Antibody Fv variants against a helical surface of mycoredoxin

The site on mycoredoxin is mostly helical and largely polar. Arginine, lysine, glutamine, serine and glutamate side chains leave little hydrophobic surface, so a binder must make up for the water it displaces by pairing charges, forming hydrogen bonds and packing against long, flexible side chains. All structures and binding outcomes here come from computation, not from experiment.

Target sequence: MSIASIDTYTPAAGSVTMFSTGWCGYCKRLKSQLDAQGIAYTEVNIEEVDGTAELVASVNGGNQTVPTLIFPDGSTATNPSAREVSERIG

Starting Fv: VH: EVQLVQSGAEVKKPGSSVKVSCKASGGSLSNYAYSWVRQAPGQGLEWMGVINLALGRTNYAQKFQGRVTITADESTSTAYMELSSLRSEDTAVYYCARGLTHKYSFDALAYWGQGTLVTVSS VL: NFMLTQPHSVSESPGKTVTISCTRSSGDIEYPSVQWYQQRPGSAPTTVIYDDDERPSGVPDRFSGSIDSSSNSASLTISGLKTEDEADYYCQSLDTDLKQWVFGGGTKLTVL

Computed backbone of the complex, before any changes:
Amino acid sequence: MSIASIDTYTPAAGSVTMFSTGWCGYCKRLKSQLDAQGIAYTEVNIEEVDGTAELVASVNGGNQTVPTLIFPDGSTATNPSAREVSERIG
Amino acid sequence: EVQLVQSGAEVKKPGSSVKVSCKASGGSLSNYAYSWVRQAPGQGLEWMGVINLALGRTNYAQKFQGRVTITADESTSTAYMELSSLRSEDTAVYYCARGLTHKYSFDALAYWGQGTLVTVSS
Amino acid sequence: NFMLTQPHSVSESPGKTVTISCTRSSGDIEYPSVQWYQQRPGSAPTTVIYDDDERPSGVPDRFSGSIDSSSNSASLTISGLKTEDEADYYCQSLDTDLKQWVFGGGTKLTVL
Repeated sequence: MSIASIDTYTPAAGSVTMFSTGWCGYCKRLKSQLDAQGIAYTEVNIEEVDGTAELVASVNGGNQTVPTLIFPDGSTATNPSAREVSERIG
Repeated sequence: EVQLVQSGAEVKKPGSSVKVSCKASGGSLSNYAYSWVRQAPGQGLEWMGVINLALGRTNYAQKFQGRVTITADESTSTAYMELSSLRSEDTAVYYCARGLTHKYSFDALAYWGQGTLVTVSS
Repeated sequence: NFMLTQPHSVSESPGKTVTISCTRSSGDIEYPSVQWYQQRPGSAPTTVIYDDDERPSGVPDRFSGSIDSSSNSASLTISGLKTEDEADYYCQSLDTDLKQWVFGGGTKLTVL
């Protein structure tokens, strides 16, 4: 079993980790915008990876809200705009 | 607040080139994308290309590939668009426009220059 | 590559509501985003909607944008029409394969 923590999923500089599900319209939209901008991300499906739904809930007041992102500095954002992502990755 | 001030109107002969400047005052040229858009008389908007200095990248619309060159000079906060092999169909107002978001390659065109009329006639 | 098709002109009375359509010929209208620009006669364009439905600072909330995936179209809706809204309106989206912006053909709005 993996230990789900922010540190485990904190990405390298210049990229983001995105928690998603297969049925998330907001996730699909954000991915399309990041792809168009050439912004790197690692997608983690919270329905497939143990502990990650709980991690997402822990930063969303108990809700498993996706997309939820972790930035290189360890900070998080819930359903951010691609513009916010662009500015926060440096 | 950023202002984009473009060079003055030009009259050119077919087969020549034109280089239009766009000076960003009140802000830095770096970290934003700068697009060039043209509008022929009575016609719609046509995107020509973009430069993003922070990423060192340019992209050109397929229609203008090979004829357009977009450059920038950070020391003067000025972007340039050069269009070569001019034809009468290139008669248009040429606009520069800056993106809204820091380091976003294809961005909404939030700030626009006043436009530069280029007339191509024999 | 694709086209964005807008009506050539629309008209409506002051105080009423108008909707301007923007239909994408191929690929999905919702990805990545749609912008709308206003151009008054003799002026440079200005942004009235970005990212489908966001308003820049200073744009009144009577301007709204929407996406209809079933018709593969975007719409700009202007309520409470004012004579100052008389302008040309352009939609815009990105061709992600070609890495180029595409504008719609433009719509002349007349406020009668």

Numbering is sequential along each chain. Binder residues are marked heavy or light, and unmarked residues belong to the target. At the start, heavy CDR-H3 meets Q37 and the stretch from A82 to G90, while light CDR-L1 covers K28 to A36. Heavy D107 and light D51 form salt bridges with R83, and light D52 pairs with R29. Each variant is made from, and compared with, the best design so far, called the baseline.

1. Heavy Y104R replaces a CDR-H3 tyrosine that rests against Q37, A82, R83 and S86. The variant is far less likely to bind, by the model, and the change is dropped. No reliable bound arrangement emerges. Arginine probably fails to reproduce the ring's packing, and it brings a positive charge close to R83.

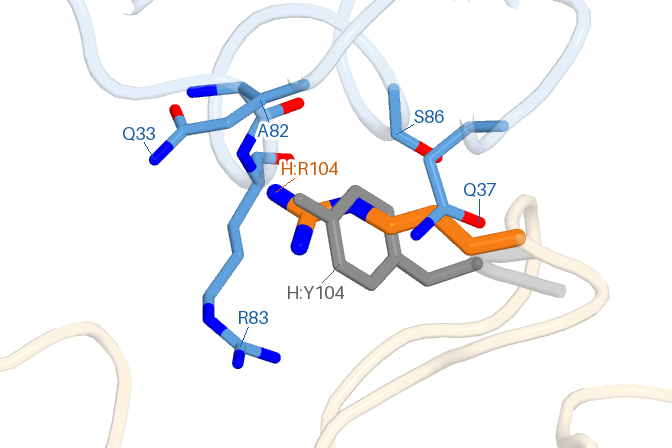
Heavy Y104R is laid onto the baseline pose near Q33, Q37, A82, R83 and S86, with the old side chain gray, the new one orange and target residues blue. The close-ups each come from a single predicted structure, whose polar contacts are dashed; the description keeps to bonds found in a majority of the models.

2. Heavy H102P changes a CDR-H3 histidine whose backbone hydrogen-bonds to S86. The variant comes out ahead in the prediction and becomes the baseline. Proline only grazes S86 and E87, so direct contacts do not explain the gain. Its ring may restrict the loop to a shape that suits the site.

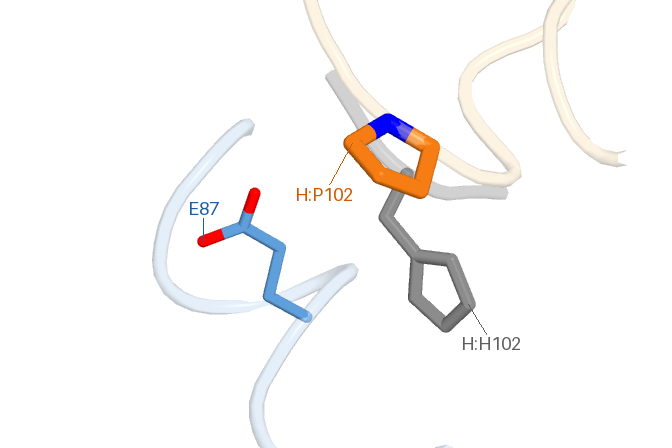
Heavy H102P is shown beside E87.

3. Heavy Y104E puts an acid in place of the tyrosine lying among Q37, A82, R83 and S86. A large predicted loss follows, and tyrosine stays. The model cannot place this variant with confidence. Since side chains of either charge fare badly, the position likely depends on the ring's broad packing surface.

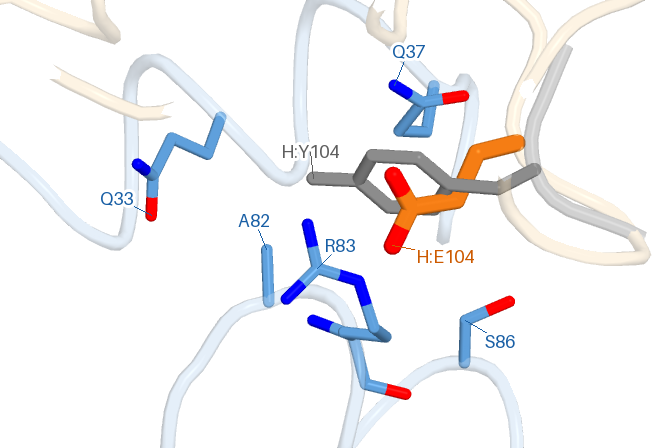
Heavy Y104E is shown with Q33, Q37, A82, R83 and S86.

4. Heavy T101S removes a methyl group from a CDR-H3 threonine that hydrogen-bonds to R83 and lies against R83 and E87. The prediction is about level, so the baseline stands. Serine keeps the interactions with R83, while the E87 contact and a hydrogen bond from heavy R57 to the Q37 backbone disappear. Both appear dispensable.

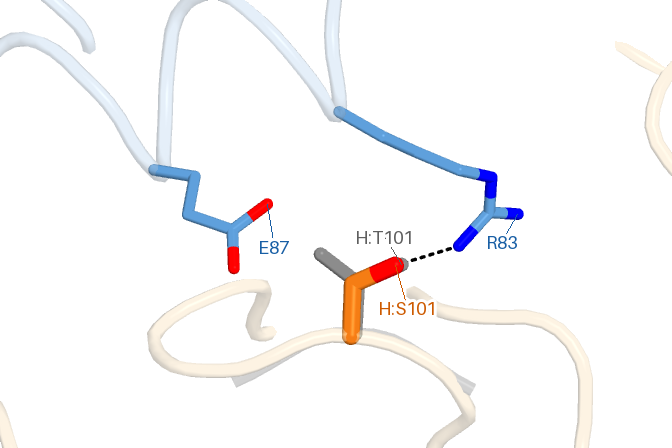
Heavy T101S is shown with R83 and E87.

5. Light Y31F takes the hydroxyl off a CDR-L1 tyrosine that sits against K28, R29 and S32. In silico the variant roughly matches the baseline, and it is not adopted. Phenylalanine meets the same residues, suggesting that the ring supplies the useful contact.

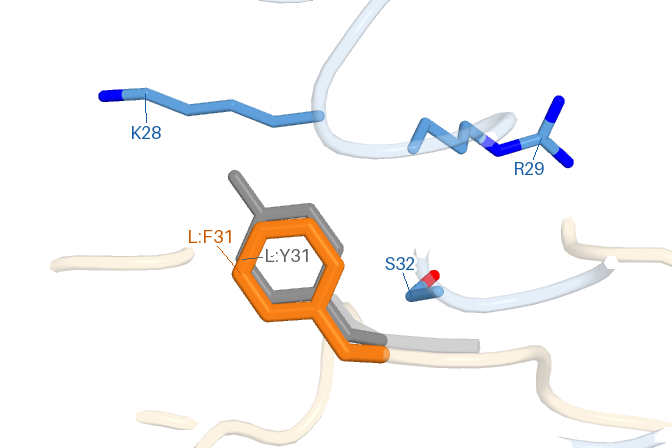
Light Y31F is shown with K28, R29 and S32.

6. Heavy T101G deletes the side chain that hydrogen-bonds to R83 and also touches E87. The variant underperforms badly in silico, and threonine is retained. No dependable pose is obtained. Given that serine is tolerated, the loss may reflect the missing hydroxyl, the added flexibility of glycine, or both.

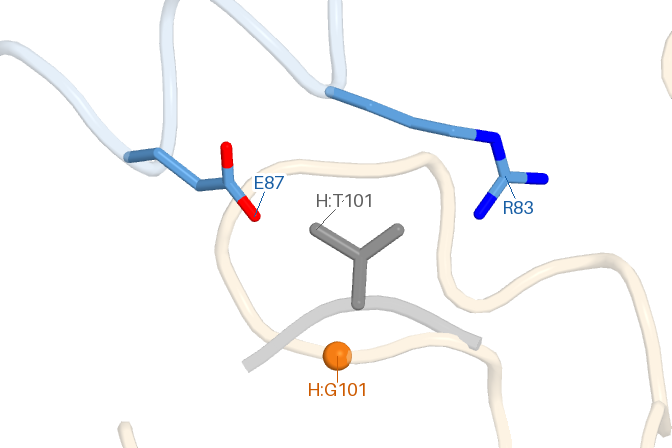
Heavy T101G is laid onto the baseline pose beside R83 and E87.

7. Light Y50E swaps a framework tyrosine that leans on R83 for glutamate. The result is a predicted loss, leaving the baseline as it is. Glutamate makes no lasting target contact. Light K99 gains a hydrogen bond to the A36 backbone, but heavy R57 loses its bond to Q37 and heavy T101 its contact with E87. A ring against the arginine seems more useful here than a charge that finds no partner.

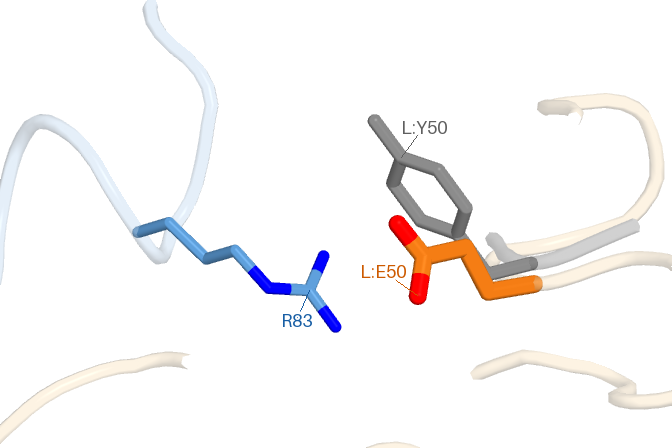
Light Y50E is shown beside R83.

8. Light L94K alters a CDR-L3 leucine that only brushes A36. By the model, the variant is much less likely to bind, and it is set aside. It yields no trustworthy pose. So slight an original contact does not explain the loss, though leucine may support neighboring loops in a space that tolerates charge poorly.

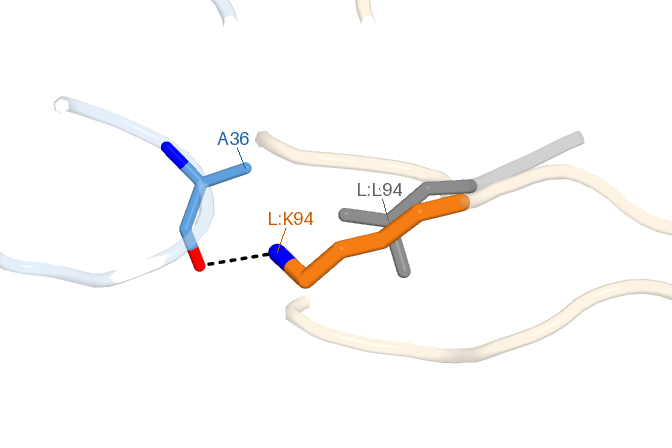
Light L94K is shown beside A36.

9. Light D51I replaces a CDR-L2 aspartate that forms a salt bridge with R83 and a backbone hydrogen bond to R29. The variant comes out far behind in the prediction and is discarded. Isoleucine merely skims R29 and Q33. Heavy Y104 gains hydrogen bonds to the A82 and R83 backbone but stops packing against R83, while heavy R57 loses its bond to Q37 and heavy T101 its contact with E87. The missing salt bridge is a likely cause.

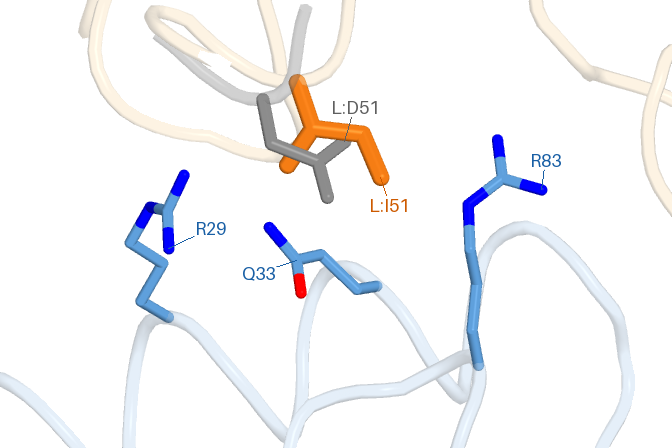
Light D51I is shown with R29, Q33 and R83.

10. Heavy F106Y adds a hydroxyl to a CDR-H3 phenylalanine whose backbone hydrogen-bonds to Q37. The model finds little difference, and phenylalanine stays. The backbone bond persists, and the hydroxyl appears to be accommodated without finding a target partner.

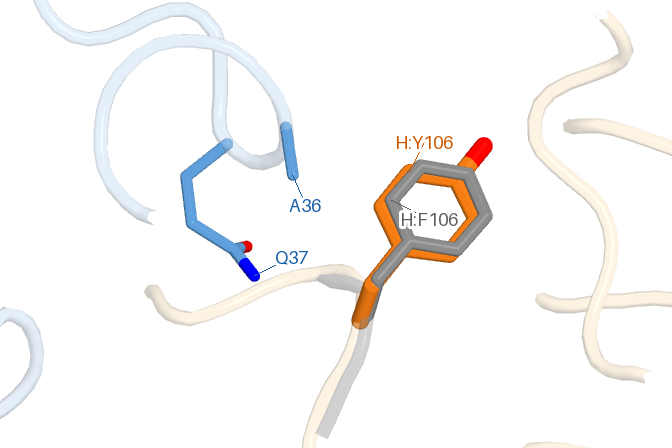
Heavy F106Y is shown with A36 and Q37.

11. Light E30A shortens a CDR-L1 glutamate whose backbone bonds to R29 in the starting design, but which has no stable target contact in the baseline. The variant outperforms in silico, and the change is carried forward with heavy H102P. Alanine lightly touches R29, and hydrogen bonds appear from heavy K103 to the G90 backbone and from light K99 to the A36 backbone. The benefit may be indirect, with a small side chain letting the loops settle better.

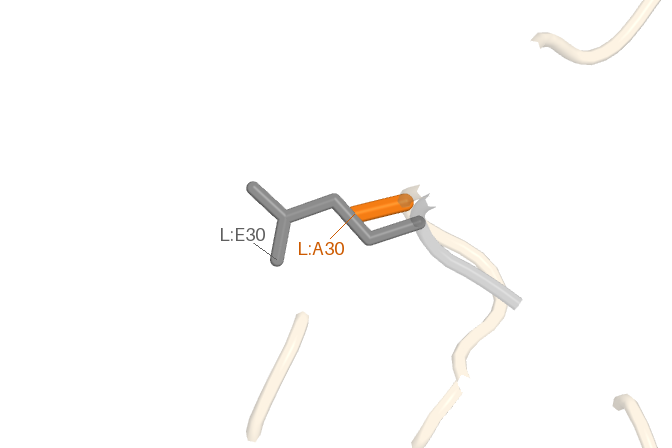
Light E30A is shown, with no target residue near enough to draw.

12. Light Y50E, now made alongside light A30, again removes the ring that rests on R83. The variant is less likely to bind, by the model, and tyrosine is kept. Glutamate finds no steady partner on the target. Heavy Y104 gains hydrogen bonds to the A82 and R83 backbone, but contacts of heavy R57 with Q37, heavy T101 with E87 and light K99 with A36 vanish. The loss in both backgrounds supports a role for the ring.

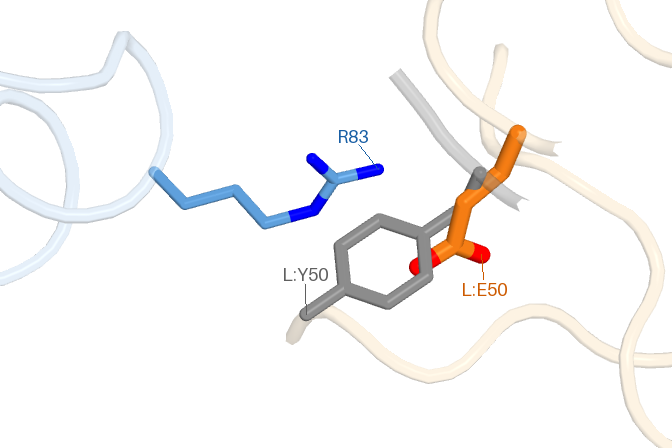
Light Y50E is shown next to R83.

13. Light A30N puts an amide in place of the alanine that just reaches R29. The variant falls behind in the prediction, so alanine remains. Asparagine touches R29 just as faintly, and the contacts offer no explanation. Because alanine outranks both glutamate and asparagine, small size or low polarity may matter here.

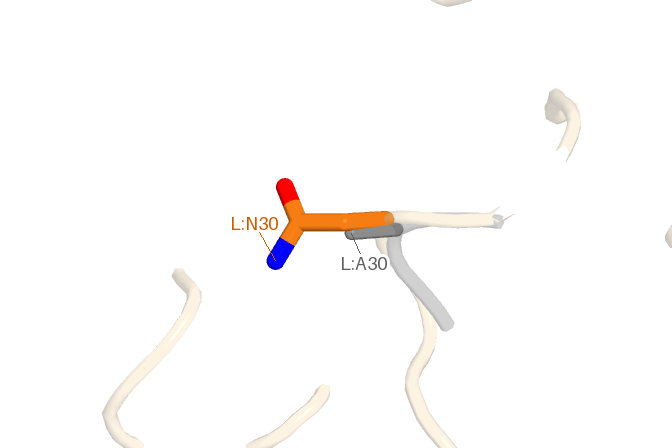
Light A30N is shown, with no target residue near enough to draw.

14. Light D51Q substitutes a neutral amide for the aspartate that pairs with R83 and bonds through its backbone to R29. The predicted loss is large, and the baseline holds. Glutamine keeps the backbone bond and adds hydrogen bonds to R29 and Q33, but the salt bridge is gone. Heavy T101 loses its bond to R83 and contact with E87, while heavy Y104 gives up packing against S86 and bonds to the A82 and R83 backbone. As with isoleucine, the missing charge probably outweighs the new contacts.

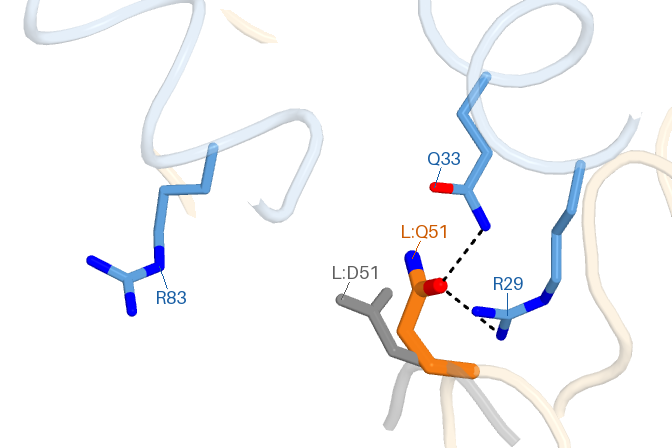
Light D51Q is shown with R29, Q33 and R83.

15. Heavy S105L enlarges a CDR-H3 serine whose backbone hydrogen-bonds to Q37. This gives a predicted gain, and the variant becomes the baseline. Leucine keeps that bond, and heavy Y104 gains hydrogen bonds to the A82 and R83 backbone, while those from heavy R57 to Q37 and light K99 to A36 lapse. Leucine may help seat the loop, but the same heavy Y104 bonds occur in losing variants and cannot alone explain the gain.

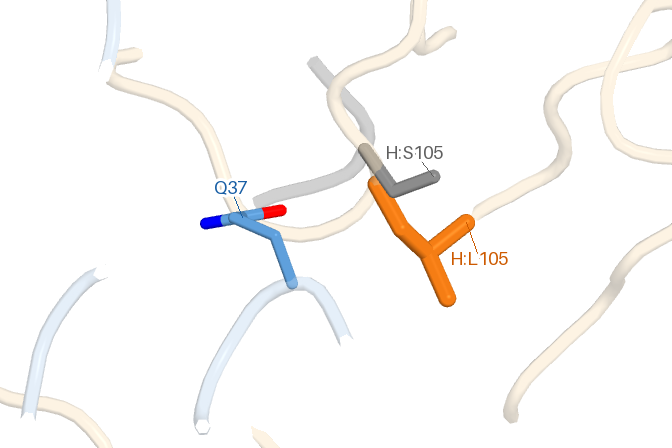
Heavy S105L is shown beside Q37.

16. Heavy F106Q exchanges the phenylalanine, bonded through its backbone to Q37, for glutamine. The variant underperforms by a wide margin in silico and is not kept. The backbone bond survives, so the contacts do not account for the result. Since tyrosine is tolerated, an aromatic ring plausibly supports the loop's shape.

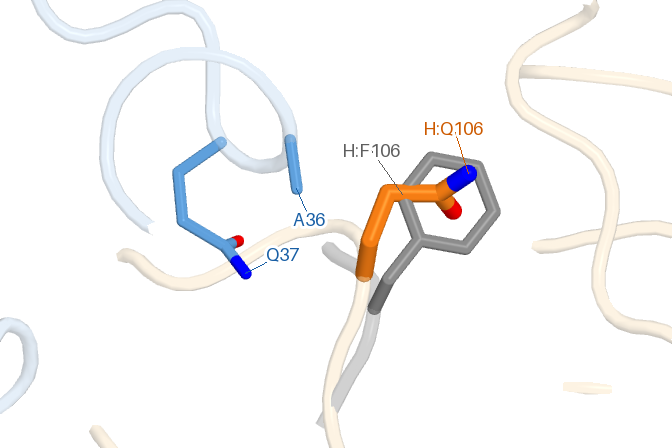
Heavy F106Q is shown with A36 and Q37.

The best design combines heavy H102P, heavy S105L and light E30A. By the model it is far more likely to bind than the start, and its interface is predicted with confidence.

Final Fv: VH: EVQLVQSGAEVKKPGSSVKVSCKASGGSLSNYAYSWVRQAPGQGLEWMGVINLALGRTNYAQKFQGRVTITADESTSTAYMELSSLRSEDTAVYYCARGLTPKYLFDALAYWGQGTLVTVSS VL: NFMLTQPHSVSESPGKTVTISCTRSSGDIAYPSVQWYQQRPGSAPTTVIYDDDERPSGVPDRFSGSIDSSSNSASLTISGLKTEDEADYYCQSLDTDLKQWVFGGGTKLTVL

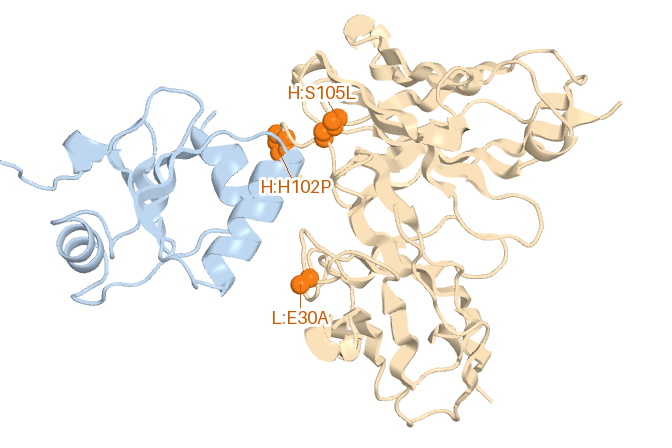
The final complex is shown with the target pale blue, the binder pale orange and side chains that differ from the start as orange spheres.

The predictions favor a binder that surrounds R83 with complementary groups: an acid at light 51, an aromatic ring at light 50, a small hydroxyl side chain at heavy 101, and a tyrosine at heavy 104 that also reaches Q37, A82 and S86. The salt bridges from heavy D107 to R83 and light D52 to R29 persist, as does the contact of light P32 with Q33 and A36, although no variant tests them. Either phenylalanine or tyrosine serves at light 31, over K28, R29 and S32, and at heavy 106, beside Q37.

The predicted gains come from side chains with little direct target contact, which may act through loop shape: proline at heavy 102, leucine at heavy 105 and alanine at light 30. The predictions disfavor neutralizing light D51, placing charge at heavy 104, and introducing glutamate at light 50, lysine at light 94, asparagine at light 30, glycine at heavy 101 or glutamine at heavy 106. Despite the site's basic residues, an added acid is no substitute for a well-placed ring in these models.